Designing a minibinder against Streptomyces aminoglycoside phosphotransferase

The target is aminoglycoside phosphotransferase from Streptomyces: MRTSPDLAPPAKYAVSGARTQRELLWSISDAQWNLLGYEHLEGRSADYTPHSPDLPLVTEALTTLSGVKAPAGIELKEIGQRLDTYLNTPEDAGLLHGDALLHTDWHPDNVLLGDRTARVVDWAWPTRGAAWIDTAYWVIWLVAAGHEPDDAELWAAKIPGWSTTTPRALEVFATAQARLWAEIADEAPDATWMRDLADAARRWSAHRQTE

The starting binder is: MSKLEPTMTKLDEDTIKLTFPNGDELIVSLKPGKDPTVTLIPSKDNGGETVKAEILRSINSSSDDGVLWVKLRVSLVNEDGDILERIIIKVEKL

Computed backbone of the complex, before any changes:
Amino acid sequence: MRTSPDLAPPAKYAVSGARTQRELLWSISDAQWNLLGYEHLEGRSADYTPHSPDLPLVTEALTTLSGVKAPAGIELKEIGQRLDTYLNTPEDAGLLHGDALLHTDWHPDNVLLGDRTARVVDWAWPTRGAAWIDTAYWVIWLVAAGHEPDDAELWAAKIPGWSTTTPRALEVFATAQARLWAEIADEAPDATWMRDLADAARRWSAHRQTE
Amino acid sequence: MSKLEPTMTKLDEDTIKLTFPNGDELIVSLKPGKDPTVTLIPSKDNGGETVKAEILRSINSSSDDGVLWVKLRVSLVNEDGDILERIIIKVEKL
């Protein structure tokens, strides 16, 4: 899922103020290329595998972010806009509505572990939507890392806001993500991790359909 | 004053050259459906300080909202192997 530069580099930096964000040091662009220089932050990528000691720290990061409202005065795409071609009907977008600030890209390389903390970085696709949606993105990544869908949802349930989900809202989101990732994986056949994530999203979607 | 802010030169529609203040160059190529390529060309006059680059992550598909990009960890390293400066460079092909 791509956003064209709908947020200039300084604006992207501003929306990251909820937690740690890489400082933008410089930017260079023309009509065809955009180059962004960011500070390097210390830390290793999160380990999402079952039994990882990182998992409680990631829940703390998600908990903190889930309480952050989308900032006023900055235009953000709505989650329903990002997923619109993957929804069965436009009305399903209403199930995903909310005013939370969402990161949407919970790839473990975007979650840095250091000094007993987890920090989400690299806000490429900041979005407005329901507060549980970043946690739902994380469920897909947990399944891709080897959790059974039920176990991934037990982790999700530790995060405030998950209790506000409904079976229908989760089914709509999971199915839209399965369609999105299948398309992404088809377009990038050399990227094994994208196929793994597409498989995980499909498995989670199937899980939600049997609930 | 950062020693890792480059200038950009376009080499072709898929390829740019980043020239760093020490004269070292990175050639970056992003093509749909292909892994990115990043090639270091060290300058003979870099004074013993060398740019190193590591691909951290890339997107090589073009879905409706997709942008080709590569995220690099770029380091300036002295002859002893000490890291003098390190940044993240994200290269996006619009």

All structures and outcomes here are computed predictions, and none has been tested by experiment.

1. If binder serine 62 to proline and glutamate 92 to serine were introduced, would binding suffer? No, it is predicted to improve. Pro62 rests against target Glu187, while Ser92 keeps only the backbone hydrogen bond to target Asn34. Proline may steady its loop, though neither swap is tested alone. This variant becomes the reference, on which trials build until one beats it.

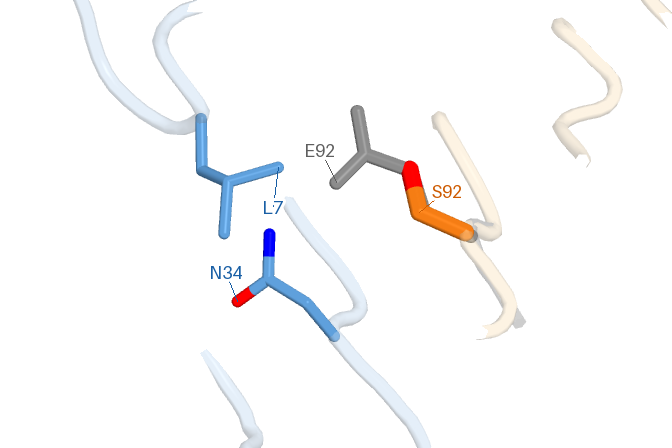
Glutamate 92 to serine beside target Leu7 and Asn34, with the old side chain gray, the new one orange and target residues blue. These views use one predicted model apiece and draw its polar contacts as dashes; the description keeps to bonds found in a majority of the models.

2. Could leucine 94 to lysine cost the binder some of its grip? Yes, the modelled grip loosens. The terminal lysine hydrogen-bonds to the backbone of target Asp30 but gives up leucine's contact with target Trp33, suggesting that nonpolar packing matters more here.

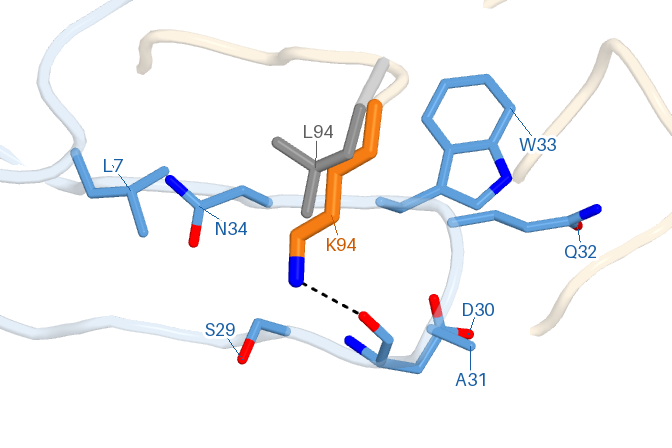
Leucine 94 to lysine, near target Asp30, Gln32 and Trp33.

3. Are arginine 73 to tryptophan and arginine 86 to proline worth making? Probably not; binding is predicted to fall. Both arginines lie against target His40. Pro86 keeps that contact, but Trp73 only grazes it. Proline also suits strands poorly, so either swap could be responsible.

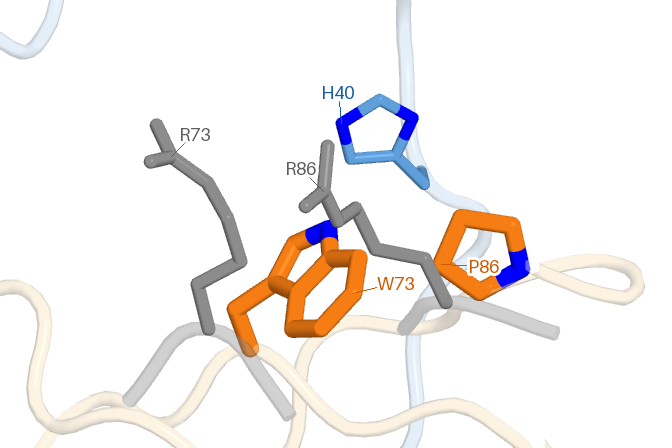
Arginine 73 to tryptophan and arginine 86 to proline, around target His40.

4. Is the variant with tryptophan 69 to glutamine and isoleucine 88 to tyrosine a poorer binder than the reference? Yes, it is predicted to be far poorer. Tyr88 retains isoleucine's contacts, whereas Gln69 loses the aromatic packing against target Trp125. Binder Arg57 also loses its salt bridge to target Asp105. The missing tryptophan is a plausible cause, but tyrosine's bulk may contribute.

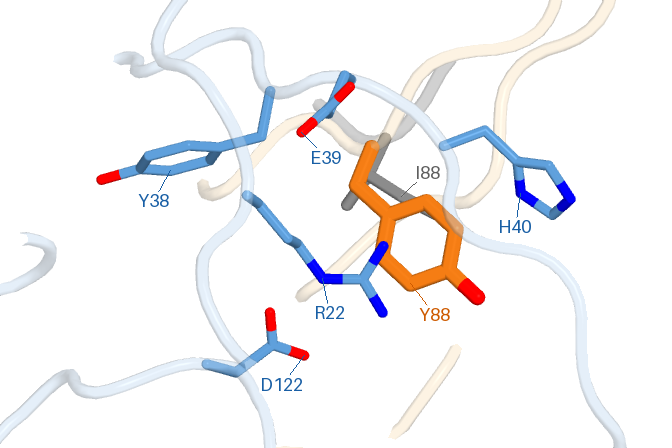
Isoleucine 88 to tyrosine, near target Arg22, Tyr38 and His40.

5. If lysine 10 to alanine and serine 61 to aspartate were introduced, would binding suffer? Yes, it is expected to weaken. The binder loses hydrogen bonds from Lys10 to target Gln32 and from Ser61 to target Glu187. Alanine's side chain cannot form such a bond, and aspartate may be repelled by the glutamate.

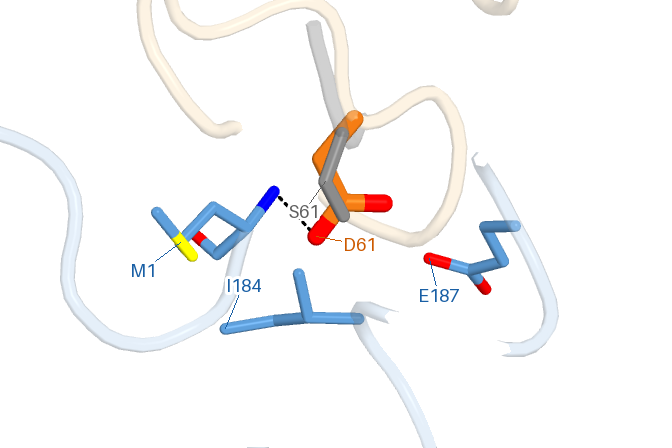
Serine 61 to aspartate, with target Ile184 and Glu187.

6. Could lysine 34 to tyrosine and leucine 94 to tyrosine loosen the binder's grip? Yes, the predicted grip slackens. Binder Lys34 only brushes target Asp190, and Tyr34 finds no lasting partner. Tyr94 keeps the backbone bond to target Gln32 but stops packing against it and Trp33, again hinting that leucine fits better.

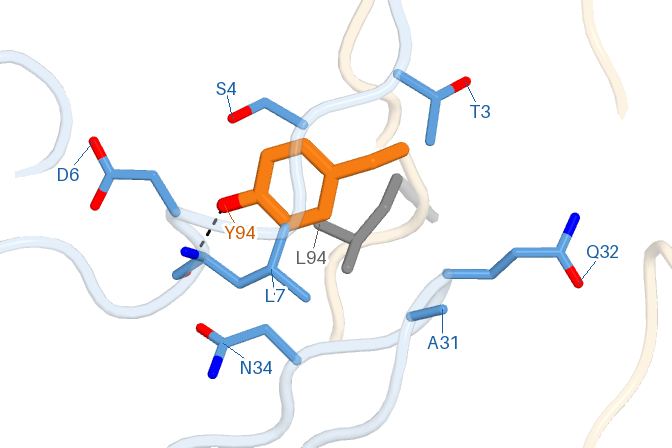
Leucine 94 to tyrosine, near target Gln32 and Asn34.

7. Are glutamate 5 to lysine and isoleucine 16 to valine worthwhile? Not for binding; little change is expected. Lys5 still lies against target Trp26 and also reaches Ile28, while the shorter Val16 keeps target Trp33 but loses Leu35. The effects may be small or may cancel, and neither swap is kept.

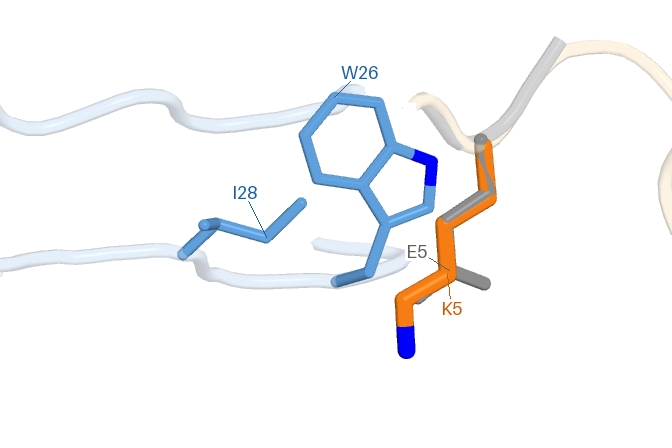
Glutamate 5 to lysine, beside target Trp26 and Ile28.

8. Is the lysine 71 to glutamate variant a poorer binder than the reference? Yes, much poorer in the prediction. From its strand, Lys71 forms a salt bridge with target Asp122 and a hydrogen bond with target Asn110. Glutamate forfeits both and brings two negative charges together, which probably explains the drop.

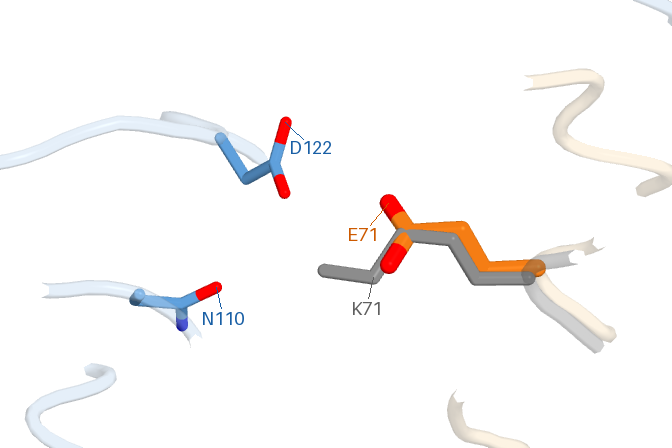
Lysine 71 to glutamate, with target Asn110 and Asp122.

9. If the swap of arginine 86 to glutamine were made, would binding suffer? No, it is predicted to hold steady. Gln86 maintains the packing against target His40 and adds a hydrogen bond to it, so the positive charge appears dispensable. The reference stays.

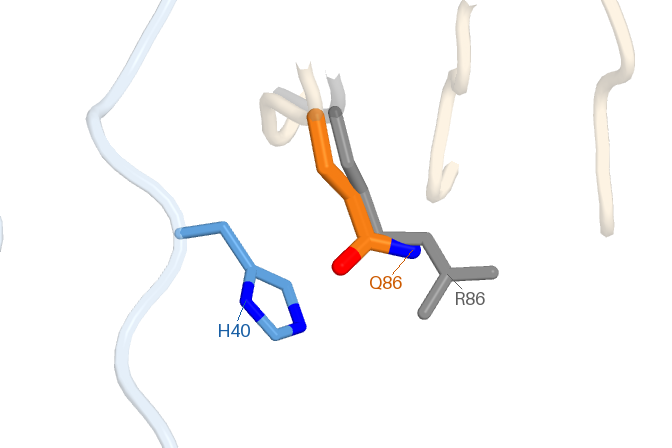
Arginine 86 to glutamine, beside target His40.

10. Could glutamate 5 to lysine and asparagine 60 to proline cost some grip? Yes, the computed grip weakens. Lys5 again reaches target Ile28, and Pro60 replaces glancing contacts with packing against target Ile184 and Met194. However, binder Ser63 loses a backbone hydrogen bond with target Glu187, so proline may be distorting the loop.

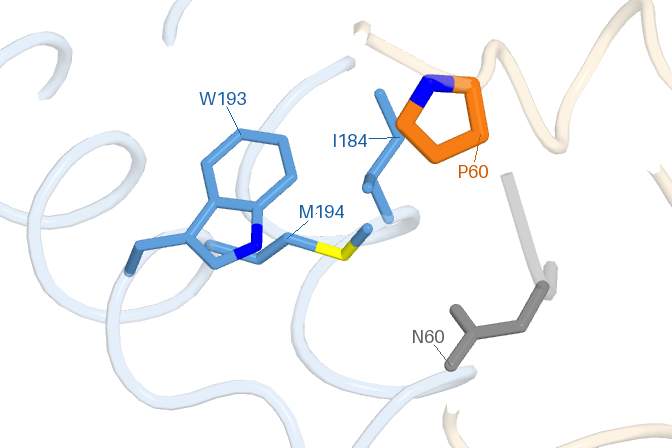
Asparagine 60 to proline, near target Ile184, Trp193 and Met194, with the old binder overlaid on the new pose.

11. Is aspartate 64 to isoleucine worth making? Probably, yes; a gain in binding is predicted. This loop position trades a hydrogen bond to the backbone of target Arg2 for packing against target Trp125, Trp181 and Ile184. Binder Ile59 also settles against Trp125. That nonpolar patch likely suits a branched hydrocarbon better than a charge, and the variant becomes the reference.

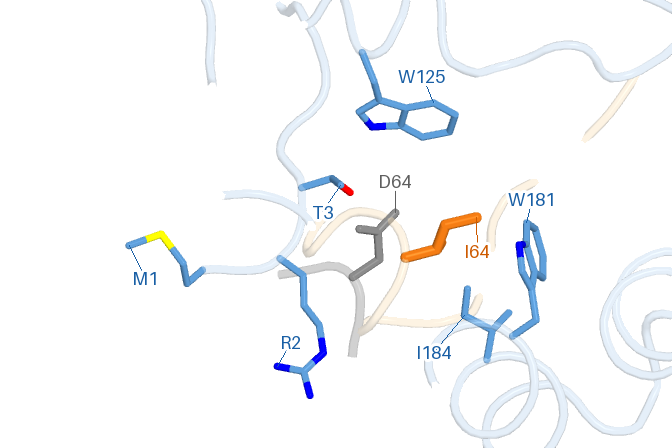
Aspartate 64 to isoleucine, with target Arg2, Trp125, Trp181 and Ile184.

12. Does the arginine 57 to glycine variant bind more poorly than the reference? Yes, predicted binding drops sharply. Arg57 forms a salt bridge with target Asp105 and leans on target His107 and Trp193. Glycine supplies none of this, and its flexibility may also unsettle the strand.

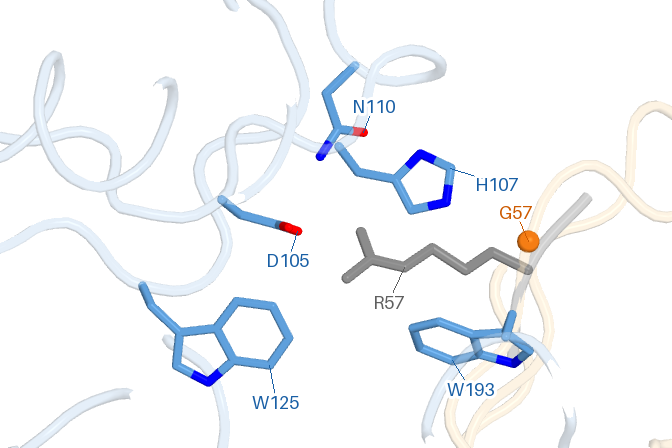
Arginine 57 to glycine, with target Asp105, His107 and Trp193.

13. If methionine 8 to arginine and lysine 10 to glutamate were introduced, would binding suffer? No, it is expected to stay about level. Both strand positions lose contact with target Trp33, but Arg8 takes over Lys10's salt bridge to target Asp30, perhaps compensating. The pair is not carried forward.

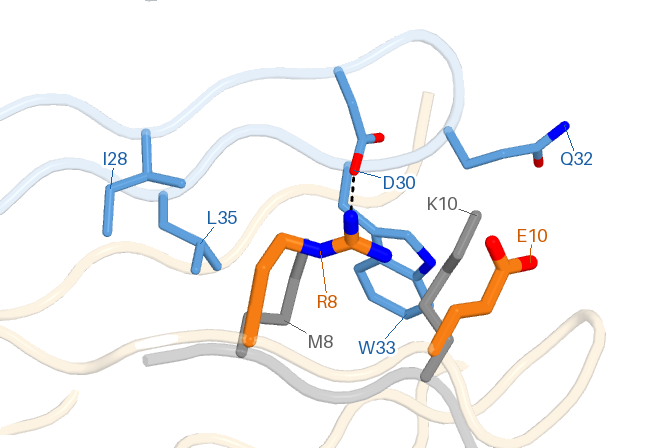
Methionine 8 to arginine and lysine 10 to glutamate, near target Asp30, Gln32 and Trp33.

14. Could arginine 57 to proline and serine 92 to glutamate weaken the grip? Yes, it loosens in the prediction. Pro57 still touches target His107 but cannot bridge to Asp105, and binder Pro62 and Ser63 lose contacts with target Glu187. The added hydrogen bond from Glu92 to target Asn34 apparently cannot offset these losses.

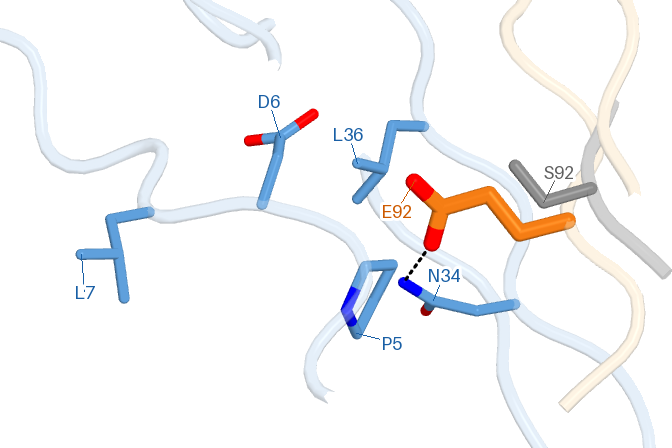
Serine 92 to glutamate, beside target Asn34 and Leu36.

15. Would glutamate 5 to lysine and isoleucine 64 to glutamate be worth it? Probably not; binding is predicted to fall steeply. Lys5 adds its contact with target Ile28, while Glu64 abandons target Trp125, Trp181 and Ile184. Since Lys5 also appears in a neutral variant, the lost nonpolar packing is the likelier cause.

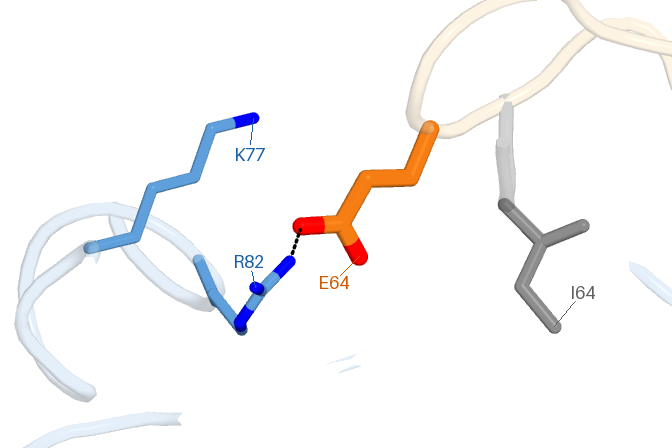
Isoleucine 64 to glutamate, with target Lys77 and Arg82 and the old binder superimposed on the new pose.

16. Is the variant with leucine 30 to isoleucine and serine 92 to glutamate a poorer binder than the reference? No, it is predicted to be better, and both swaps are kept. Ile30 contacts target Trp33 as leucine does, while Glu92 adds packing and a side-chain hydrogen bond with target Asn34. Elsewhere, binder Ile64 reaches target Leu180, and Pro62 leaves target Glu187. The contacts do not settle which swap helps.

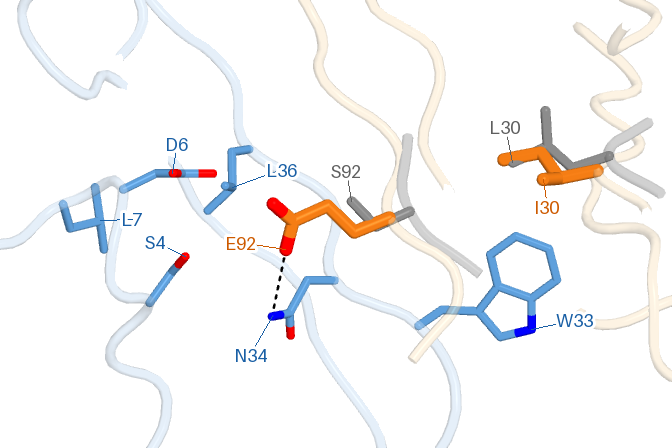
Leucine 30 to isoleucine and serine 92 to glutamate, near target Trp33, Asn34 and Leu36.

The best design overall comes from trial 16 and is predicted to bind far better than the start. It carries Ile30, Pro62 and Ile64, with position 92 back at glutamate: MSKLEPTMTKLDEDTIKLTFPNGDELIVSIKPGKDPTVTLIPSKDNGGETVKAEILRSINSPSIDGVLWVKLRVSLVNEDGDILERIIIKVEKL

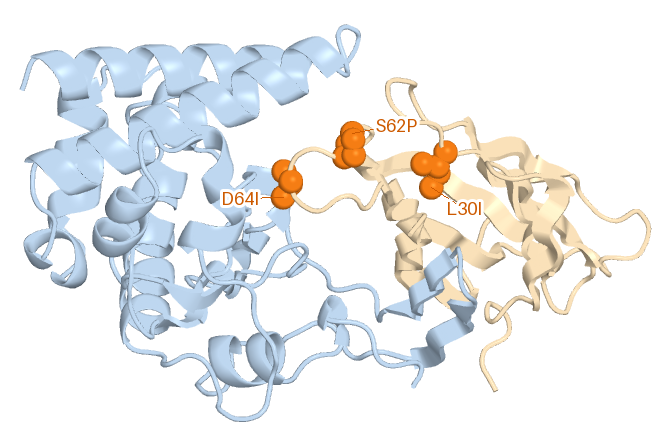
The final complex, with the target pale blue, the binder pale orange and side chains that differ from the start as orange spheres.

For this target, the predictions favor a binder whose residues 88, 90, 92 and 94 pair backbone to backbone with target Tyr38, Leu36, Asn34 and Gln32. Alongside, nonpolar binder side chains such as Ile30, Val91 and Leu94 cover target Trp33. They also favor positive charges at binder 57 and 71, facing target Asp105 and Asp122, and hydrophobic side chains at 64 and probably 69, around target Trp125. Small hydrogen-bond donors at binder 61 and 63 suit target Glu187.

Binder positions 5, 8, 10, 16 and 86 appear more tolerant. The predictions argue against acidic residues at 64 or 71, removing the arginine at 57, and replacing Leu94 with a side chain that leaves target Trp33.